# Side-chain recognition in a minibinder for a DUF3047 protein

The target was a bacterial DUF3047 domain-containing protein.

Target sequence: MIDRFSSQTESNGIPKGWEELTFKKIPNHTRYTVVQEGNNFVLQAVSRNSSSGILKKVPLNPKDYPILKWQWKVENILSKADAKKKSGDDYPARIYVAFKYDPTQASLLEKAKYGTVKKLYGEYPPQGALNYIWDNRLPVGTALDNAYTDRAKMIVVESGRDKIGQWVSEEKNIYEDYKRIFGSEPPEIEFIAVMSDTDNTEDFAVAYFDNIVLENK

Starting binder sequence: EESEEEKELRKIAKKVKKEVKEDMKEEYKKNEDISEEELEEALEEWDEIFDLVEALYIASQLDEDFAFFAPMVYDVFDLTEEEIEKLEKLFKLR

In silico complex, binder last:
Amino acid sequence: MIDRFSSQTESNGIPKGWEELTFKKIPNHTRYTVVQEGNNFVLQAVSRNSSSGILKKVPLNPKDYPILKWQWKVENILSKADAKKKSGDDYPARIYVAFKYDPTQASLLEKAKYGTVKKLYGEYPPQGALNYIWDNRLPVGTALDNAYTDRAKMIVVESGRDKIGQWVSEEKNIYEDYKRIFGSEPPEIEFIAVMSDTDNTEDFAVAYFDNIVLENK
Amino acid sequence: EESEEEKELRKIAKKVKKEVKEDMKEEYKKNEDISEEELEEALEEWDEIFDLVEALYIASQLDEDFAFFAPMVYDVFDLTEEEIEKLEKLFKLR
């Protein structure tokens, strides 16, 4: 459903149908390229004191499409990273699921904030996001707020160096994860992104992604 | 030292501030679940954060390196103290 990375890229090397996800405060961007590995094509992310991602818009209801599957491989962990600190907010690989703003659950002040963004910039910000991360030390299954915002939740799905250099398959129920972590019914998905970040620790990472699929029940 | 472009952007931001306050009052009138106390608290908090919102808007329009894309960027309205300071410095450079 999302991408098997088997086809042509855009002129900038990014897979067709994906867009850059950058932060203006972080000028060094991670390089995303489709590369051949054996008989297969996979997405390579190379992060050199950099932070950015690529996203694909996926306007699907997580109640109908709750199962997110992907495969990834990291070549290293980031020994200086610490998910609990802004200065350590770096990951060799993560999958990012953004959910659309739902005004029916918003407080009056939240409606004011979101309405202001809509009026000034033309679009609403996301309601929240789930981040499935490969961490250096936290136990698999750990959930925590992102160091910069509690609208982004981090879920450790791989940790440490035992599986470095190996393709690992992941399966997550994003509908149930959202409900458990945010305490409410998830709104529609806005986009799914892949990210690799090394700018907070001034480090280096290589990660690979493949076969990103969002399935119905 | 405010340029004509800054004055125009500030005018737009203040118009939106006023419109959003009216939207909150209209929501209060239409929704029995919103107490008068909730409305008063929301209006006060909105006034308190608006200078930051205005600063963010003006910075995003005048600084080519400060453009906002992707819905996730707006989640940063809960910016850190350090980032608020950076925004204020950017305005002084423009």

All structures and changes in binding described here were predicted by computation, not observed in experiments.

## 1. Val53→Ile

Val53→Ile, in the binder's second helix, was predicted to diminish binding. The mutation added a methylene group to a branched hydrophobic side chain. Neither the starting design nor the mutant could be placed reliably on the target, so contacts offered no explanation. The starting design remained the reference, the best design so far and the parent of the next mutant.

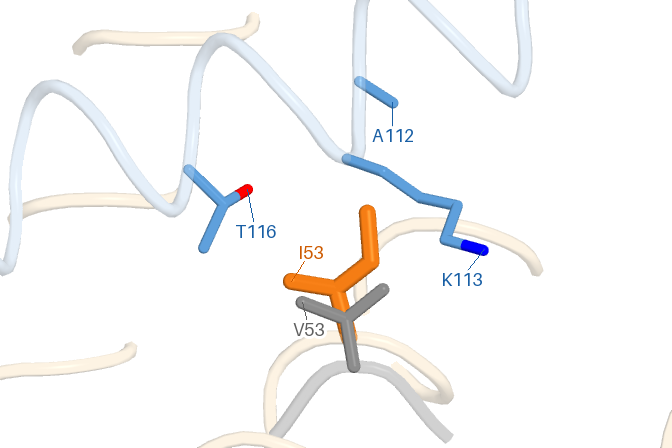
Val53→Ile near target Ala112, Lys113 and Thr116, with the old binder overlaid on the new pose, the old side chain in gray, the new one in orange and target residues in blue. Only one of the repeated predictions is pictured each time, with dashes for its possible hydrogen bonds; only those that persist from model to model count as bonds in the text.

## 2. Glu19→Tyr

For Glu19→Tyr, in the binder's first helix, predicted affinity was lower. An aromatic ring replaced a negative charge, but with the binding mode still uncertain, the decline could not be traced to a particular interaction. The mutation was discarded.

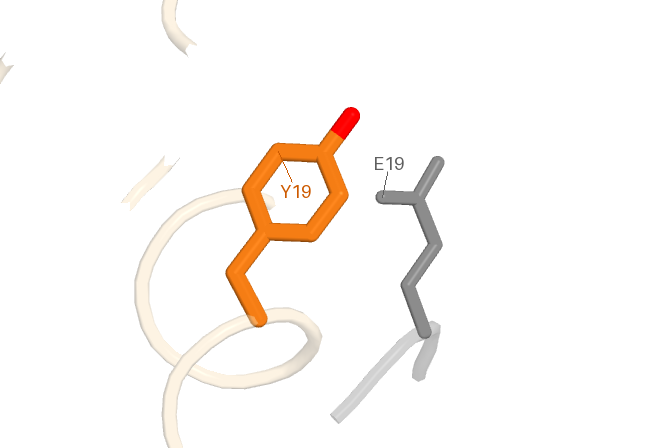
Glu19→Tyr, with the old binder overlaid on the new pose and no target residue near enough to show.

## 3. Val76→Ile

Val76→Ile, in the loop after the binder's second helix, was predicted to boost binding. The complex now had a well-defined arrangement, in which Ile76 rested against target Lys113 and Arg151. Although both are charged at the tip, their stems offer hydrocarbon surface, which isoleucine may have reached better than the shorter valine. This mutant became the reference.

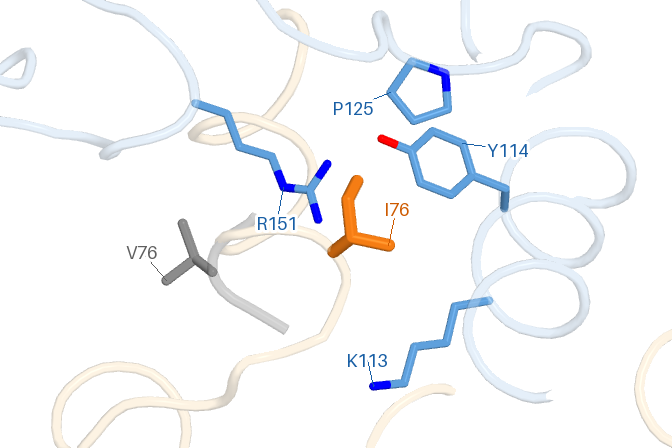
Val76→Ile among target Lys113, Tyr114, Pro125 and Arg151, with the old binder overlaid on the new pose.

## 4. Pro71→Lys

The predicted effect of Pro71→Lys, in the same binder loop, was negative. Pro71 had made no persistent contact with the target, yet the mutant could no longer be positioned with confidence. Proline restricts the backbone, so its removal may have loosened the loop; a positive charge may also have been unwelcome near a lysine-rich surface. Proline was retained.

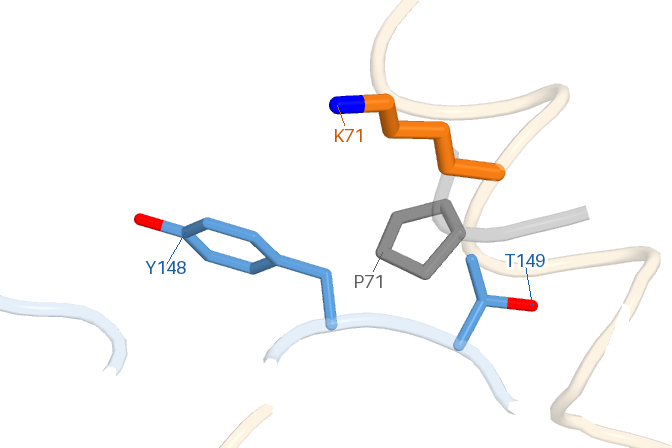
Pro71→Lys beside target Tyr148 and Thr149.

## 5. Asp65→Glu

Asp65→Glu, also in the binder loop, left predicted affinity about the same. The mutation lengthened the side chain while preserving its charge. The binder shifted on the target, but neither acid found a lasting partner there, and the reference was unchanged.

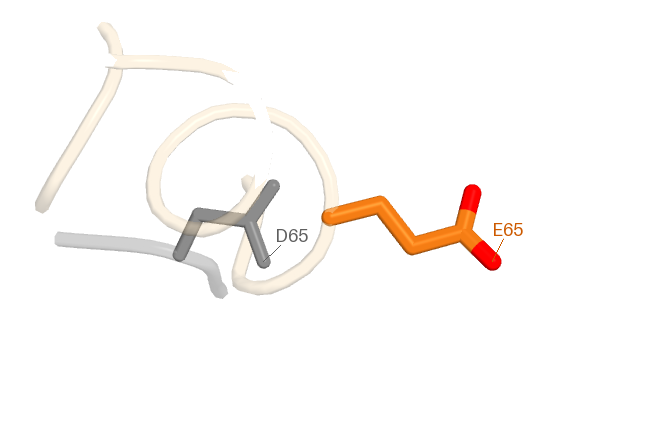
Asp65→Glu, with the old binder overlaid on the new pose and no target residue within drawing range.

## 6. Glu64→Tyr, Phe68→His, Ile76→Leu and Glu82→Gln

This mutant combined Glu64→Tyr, Phe68→His and Ile76→Leu in the binder loop with Glu82→Gln in the third helix, and the predicted effect was roughly neutral. Glu64 and Glu82 had only grazed target Lys25 and Lys86, respectively, and Phe68 had no regular partner. None of the new side chains engaged the target consistently.

As the binder moved, position 76 lost its packing against target Lys113 and Arg151, and binder Phe77 also parted from that lysine. The contacts did not explain why these losses cost so little. None of the mutations was kept.

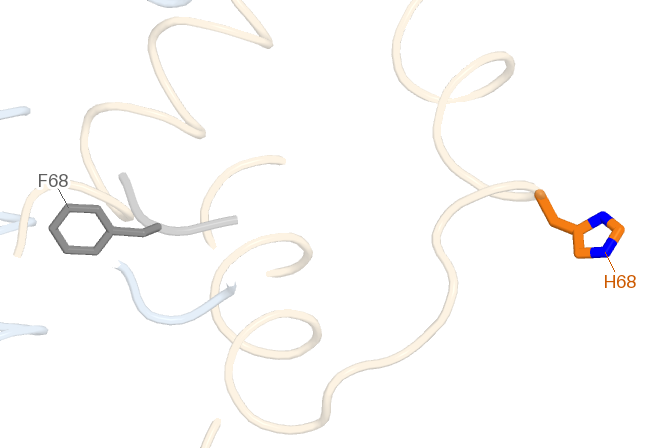
Phe68→His, with the old binder overlaid on the new pose and no target residue close enough to include.

## 7. Glu19→Leu, Val20→Asp, Ala42→Lys and Glu64→Pro

Glu19→Leu and Val20→Asp in the binder's first helix, Ala42→Lys in the second and Glu64→Pro in the loop were together strongly disfavored by the calculation. In the reference, Glu19 had packed against target Lys119 and formed a salt bridge with it. Val20 had lain against target Ala112 and Lys119, Ala42 had met target Leu108, and Glu64 had brushed target Lys25.

The mutant had no dependable binding mode. It removed an ion pair, put charges at nonpolar contact sites and constrained the loop backbone. Any of these could have contributed, and the whole set was dropped.

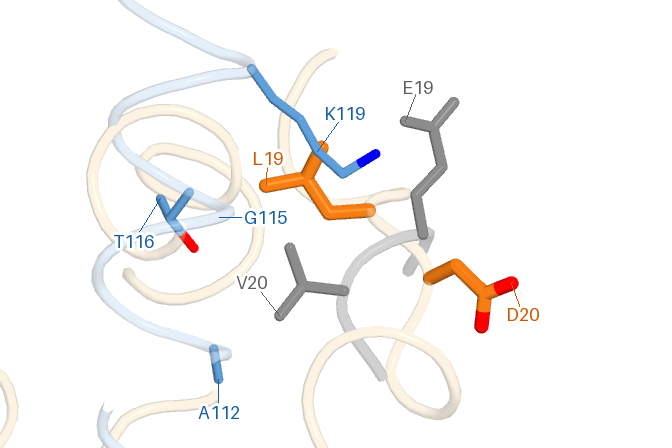
Val20→Asp and Glu19→Leu near target Ala112, Gly115, Thr116 and Lys119, with the mutant overlaid on the earlier design's pose.

## 8. Glu27→Gln, Asp65→Phe, Met72→Phe and Phe77→Tyr

Predicted affinity decreased sharply when Glu27→Gln in the binder's first helix was combined with Asp65→Phe, Met72→Phe and Phe77→Tyr in the loop. Glu27 had packed against target Leu108 and Lys111, making a salt bridge to the lysine that neutral glutamine could not reproduce. Phe77 had covered target Lys113, Thr116 and Val117. Met72 had only skimmed target Tyr96 and Thr149, while Asp65 had no stable contact.

The mutant's placement was uncertain, and the lost charge pair could not be separated from the added bulk in the loop as a cause. The reference stood.

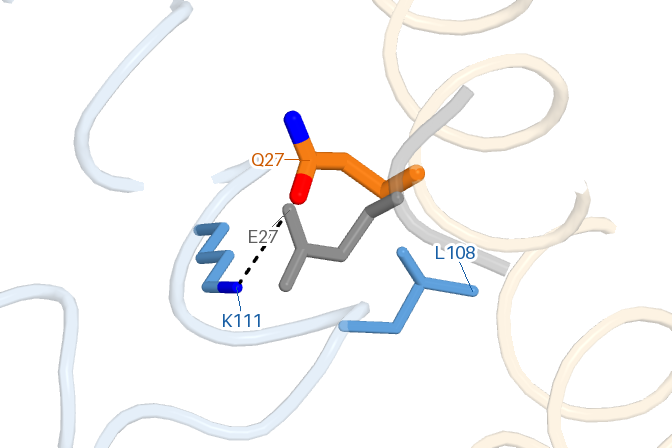
Glu27→Gln beside target Leu108 and Lys111.

## 9. Glu64→Gln

Glu64→Gln, alone in the binder loop, was predicted to diminish binding. Glu64 had made only glancing contact with target Lys25, but the similarly sized amide left the complex poorly defined. Weaker electrostatic attraction was a possible cause, although so slight a contact explained little. The mutation was not adopted.

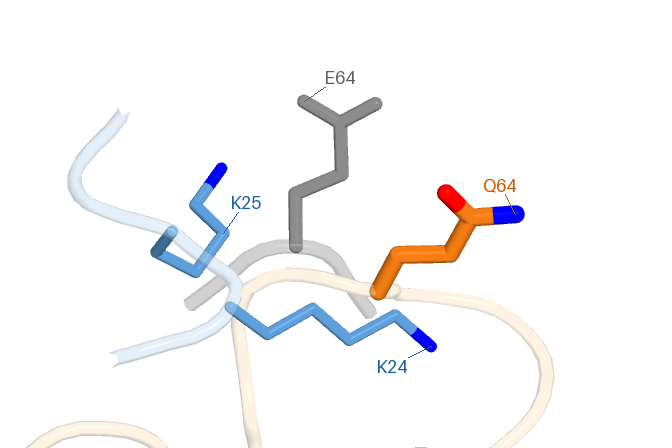
Glu64→Gln near target Lys24 and Lys25, with the mutant overlaid on the earlier design's pose.

## 10. Trp46→Tyr

With Trp46→Tyr, in the binder's second helix, predicted affinity was higher. Tryptophan had packed against Ala112, Lys113 and Thr116 on a target helix. Tyrosine preserved the contact with Ala112 and formed a hydrogen bond to Thr116. The binder settled differently, and its Glu27 stopped packing against target Lys111.

A smaller ring bearing a hydroxyl apparently suited this spot, where a small nonpolar side chain adjoins a polar one. The mutant became the reference.

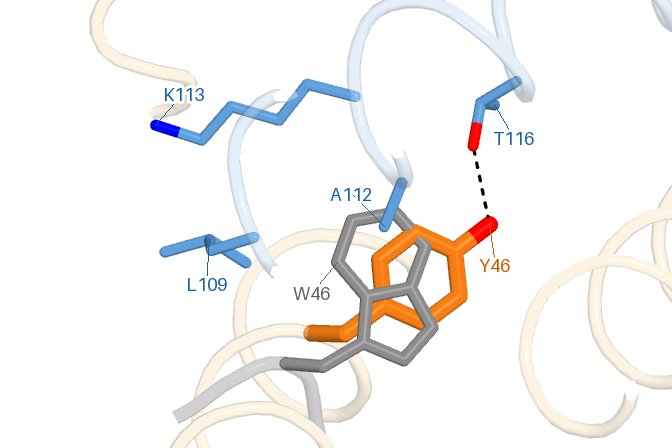
Trp46→Tyr facing target Leu109, Ala112, Lys113 and Thr116.

## 11. Val53→Ile

Val53→Ile in the binder's second helix, now alongside Ile76 and Tyr46, was favored by the calculation. Valine had scarcely reached target Thr116 and Leu120, whereas isoleucine packed against Thr116. The binder also repositioned: its Gln61 gained a backbone hydrogen bond to target Lys25, its Ala67 met the same lysine, and its Pro71 reached target Val117.

The same mutation had been disfavored in the starting design. The extra methylene probably became useful only once other residues held the helix in a suitable position. Ile53 was carried forward in the new reference.

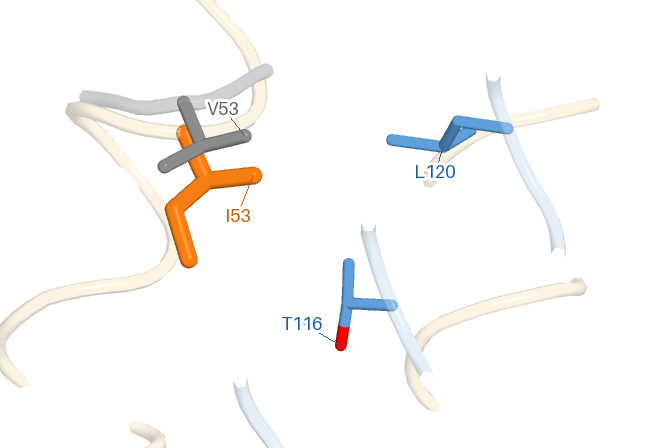
Val53→Ile next to target Thr116 and Leu120, with the old binder overlaid on the new pose.

## 12. Val20→Ala

Predicted affinity decreased with Val20→Ala in the binder's first helix. Valine had fitted against target Ala112, Thr116 and Lys119, while alanine made only faint contact with Ala112 and Thr116. In the altered pose, binder Gln61 lost its backbone hydrogen bond to target Lys25, and binder Pro71 left target Val117 and Tyr121.

The site appeared to need enough nonpolar volume to fill the space between the helices, a reading also compatible with the decline of the Asp20-containing mutant. Valine stayed.

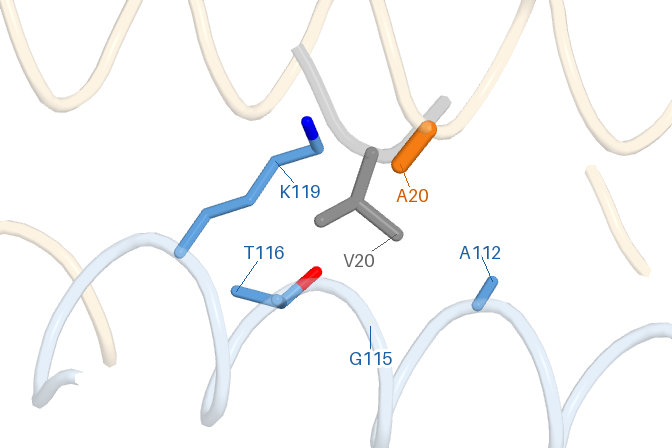
Val20→Ala opposite target Ala112, Gly115, Thr116 and Lys119.

## 13. Phe77→Tyr

Phe77→Tyr, this time alone in the binder loop, made little difference to predicted affinity. The ring traded target Lys113 for Thr149. Binder Tyr74 gained packing against target Pro126, and binder Asp78 gained a backbone hydrogen bond to target Lys86. Meanwhile, binder Met72 lost its backbone hydrogen bond to target Tyr96, and binder Asp75 lost both its packing and its salt bridge with target Arg151.

Gains and losses seemingly canceled, suggesting that this hydroxyl alone did not account for the steep decline of mutant 8. The reference kept phenylalanine.

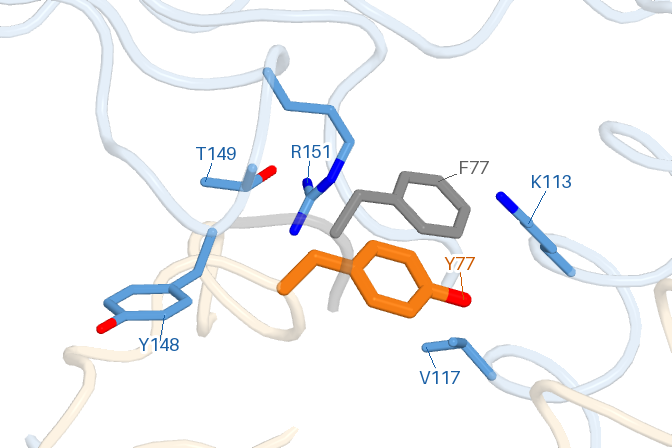
Phe77→Tyr amid target Lys113, Val117, Tyr148, Thr149 and Arg151, with the old binder overlaid on the new pose.

## 14. Asp47→Glu, Glu64→Gly, Phe68→Trp and Asp75→Ser

Asp47→Glu in the binder's second helix, together with Glu64→Gly, Phe68→Trp and Asp75→Ser in the loop, had a positive predicted effect. Phe68 had rested on target Ile26, whereas Trp68 spread across a hydrophobic patch of target Leu21, Phe23, Tyr96, Pro126 and Phe191. Position 75 exchanged its packing and salt bridge with target Arg151 for hydrogen bonds to target Thr149 and Asp150. Positions 47 and 64 had no sustained target contact before or after, although glycine may have let the loop bend more freely.

In the new pose, binder Phe66 reached target Tyr121, and binder Phe69 met target Glu123 and Tyr124. Binder Ile49 left target Lys113, and binder Gln61 and Ala67 left target Lys25. Burial of the large indole ring was a plausible source of the gain, but no mutation could be credited individually. All four entered the reference.

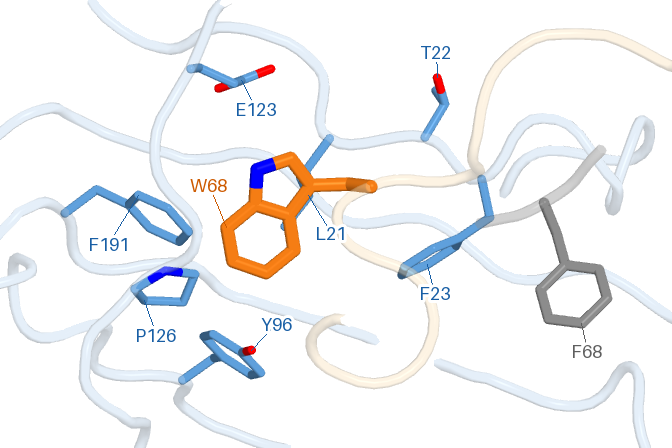
Phe68→Trp among target Leu21, Thr22, Phe23, Tyr96, Glu123, Pro126 and Phe191, with the old binder overlaid on the new pose.

## 15. Trp68→His

The calculation disfavored Trp68→His in the binder loop. The smaller, more polar ring gave up tryptophan's broad hydrophobic contact and made only marginal approaches to target Phe23, Ile26 and Lys86. The binder shifted, bringing its Ile49 against target Lys113 and its Phe50 and Ile53 against target Thr116. However, binder Ala42 lost target Leu109, and binder Phe69 lost target Glu123 and Tyr124.

This supported an anchoring role for tryptophan. Histidine had been tolerated in mutant 6, perhaps because position 68 had no target contact to lose at that stage. Trp68 was retained.

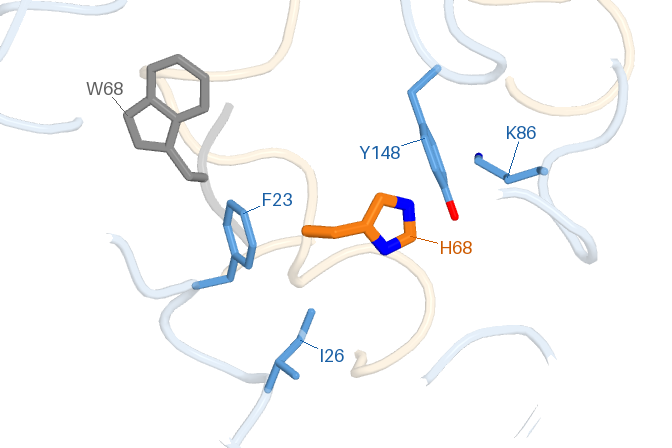
Trp68→His near target Phe23, Ile26, Lys86 and Tyr148, with the old binder overlaid on the new pose.

## The final design and the target's preferences

Mutant 14 was the best design, with far higher predicted affinity than the start and a confidently modelled interface. It carried Trp46→Tyr, Asp47→Glu, Val53→Ile, Glu64→Gly, Phe68→Trp, Asp75→Ser and Val76→Ile.

Final binder sequence: EESEEEKELRKIAKKVKKEVKEDMKEEYKKNEDISEEELEEALEEYEEIFDLIEALYIASQLDGDFAWFAPMVYSIFDLTEEEIEKLEKLFKLR

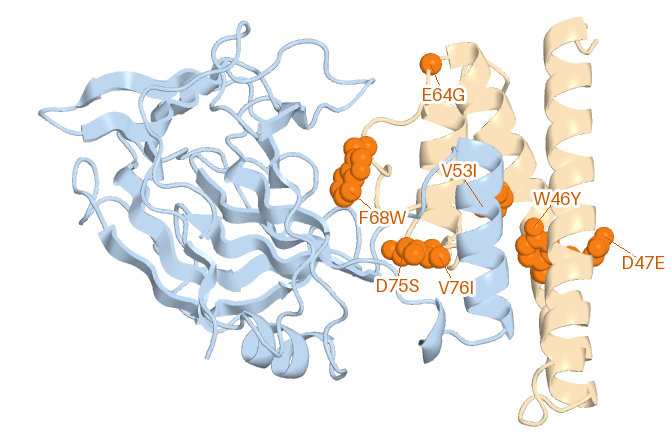
The final complex, with the target in pale blue, the binder in pale orange and side chains that differ from the start as orange spheres.

Along the target helix from Leu108 to Tyr121, the predictions favored nonpolar packing bordered by polar partners. Binder Val20 and Tyr46 both met target Ala112 and Thr116, with valine preferred to alanine and a hydrogen-bonding tyrosine to tryptophan. Binder Met24, Ile34, Leu39 and Ala42 gathered around target Leu108, while binder Val16 and Tyr57 covered target Leu120. Acids paired with the target's lysines: binder Glu19 and Asp23 with Lys119, Glu27 with Lys111, and Asp78 with Lys113. Ile53 helped only in context and was not among the final contacts.

In the binder loop, the predictions favored a large aromatic at position 68 for the target patch around Phe23, Tyr96 and Phe191, and isoleucine over valine at position 76, against target Lys113, Tyr114, Pro125 and Arg151. Binder Phe69 and Phe77 added aromatic packing around target Val117, though tyrosine was tolerated at 77. A small hydroxyl side chain at binder position 75 fitted target Thr149 and Asp150, but was never tested alone.

The calculations argued against shrinking binder Val20 or Trp68 and against replacing Pro71 with lysine. Less certainly, since the evidence came from combined mutations, they also discouraged placing charges at nonpolar contact sites and removing the acids that faced the target's lysines.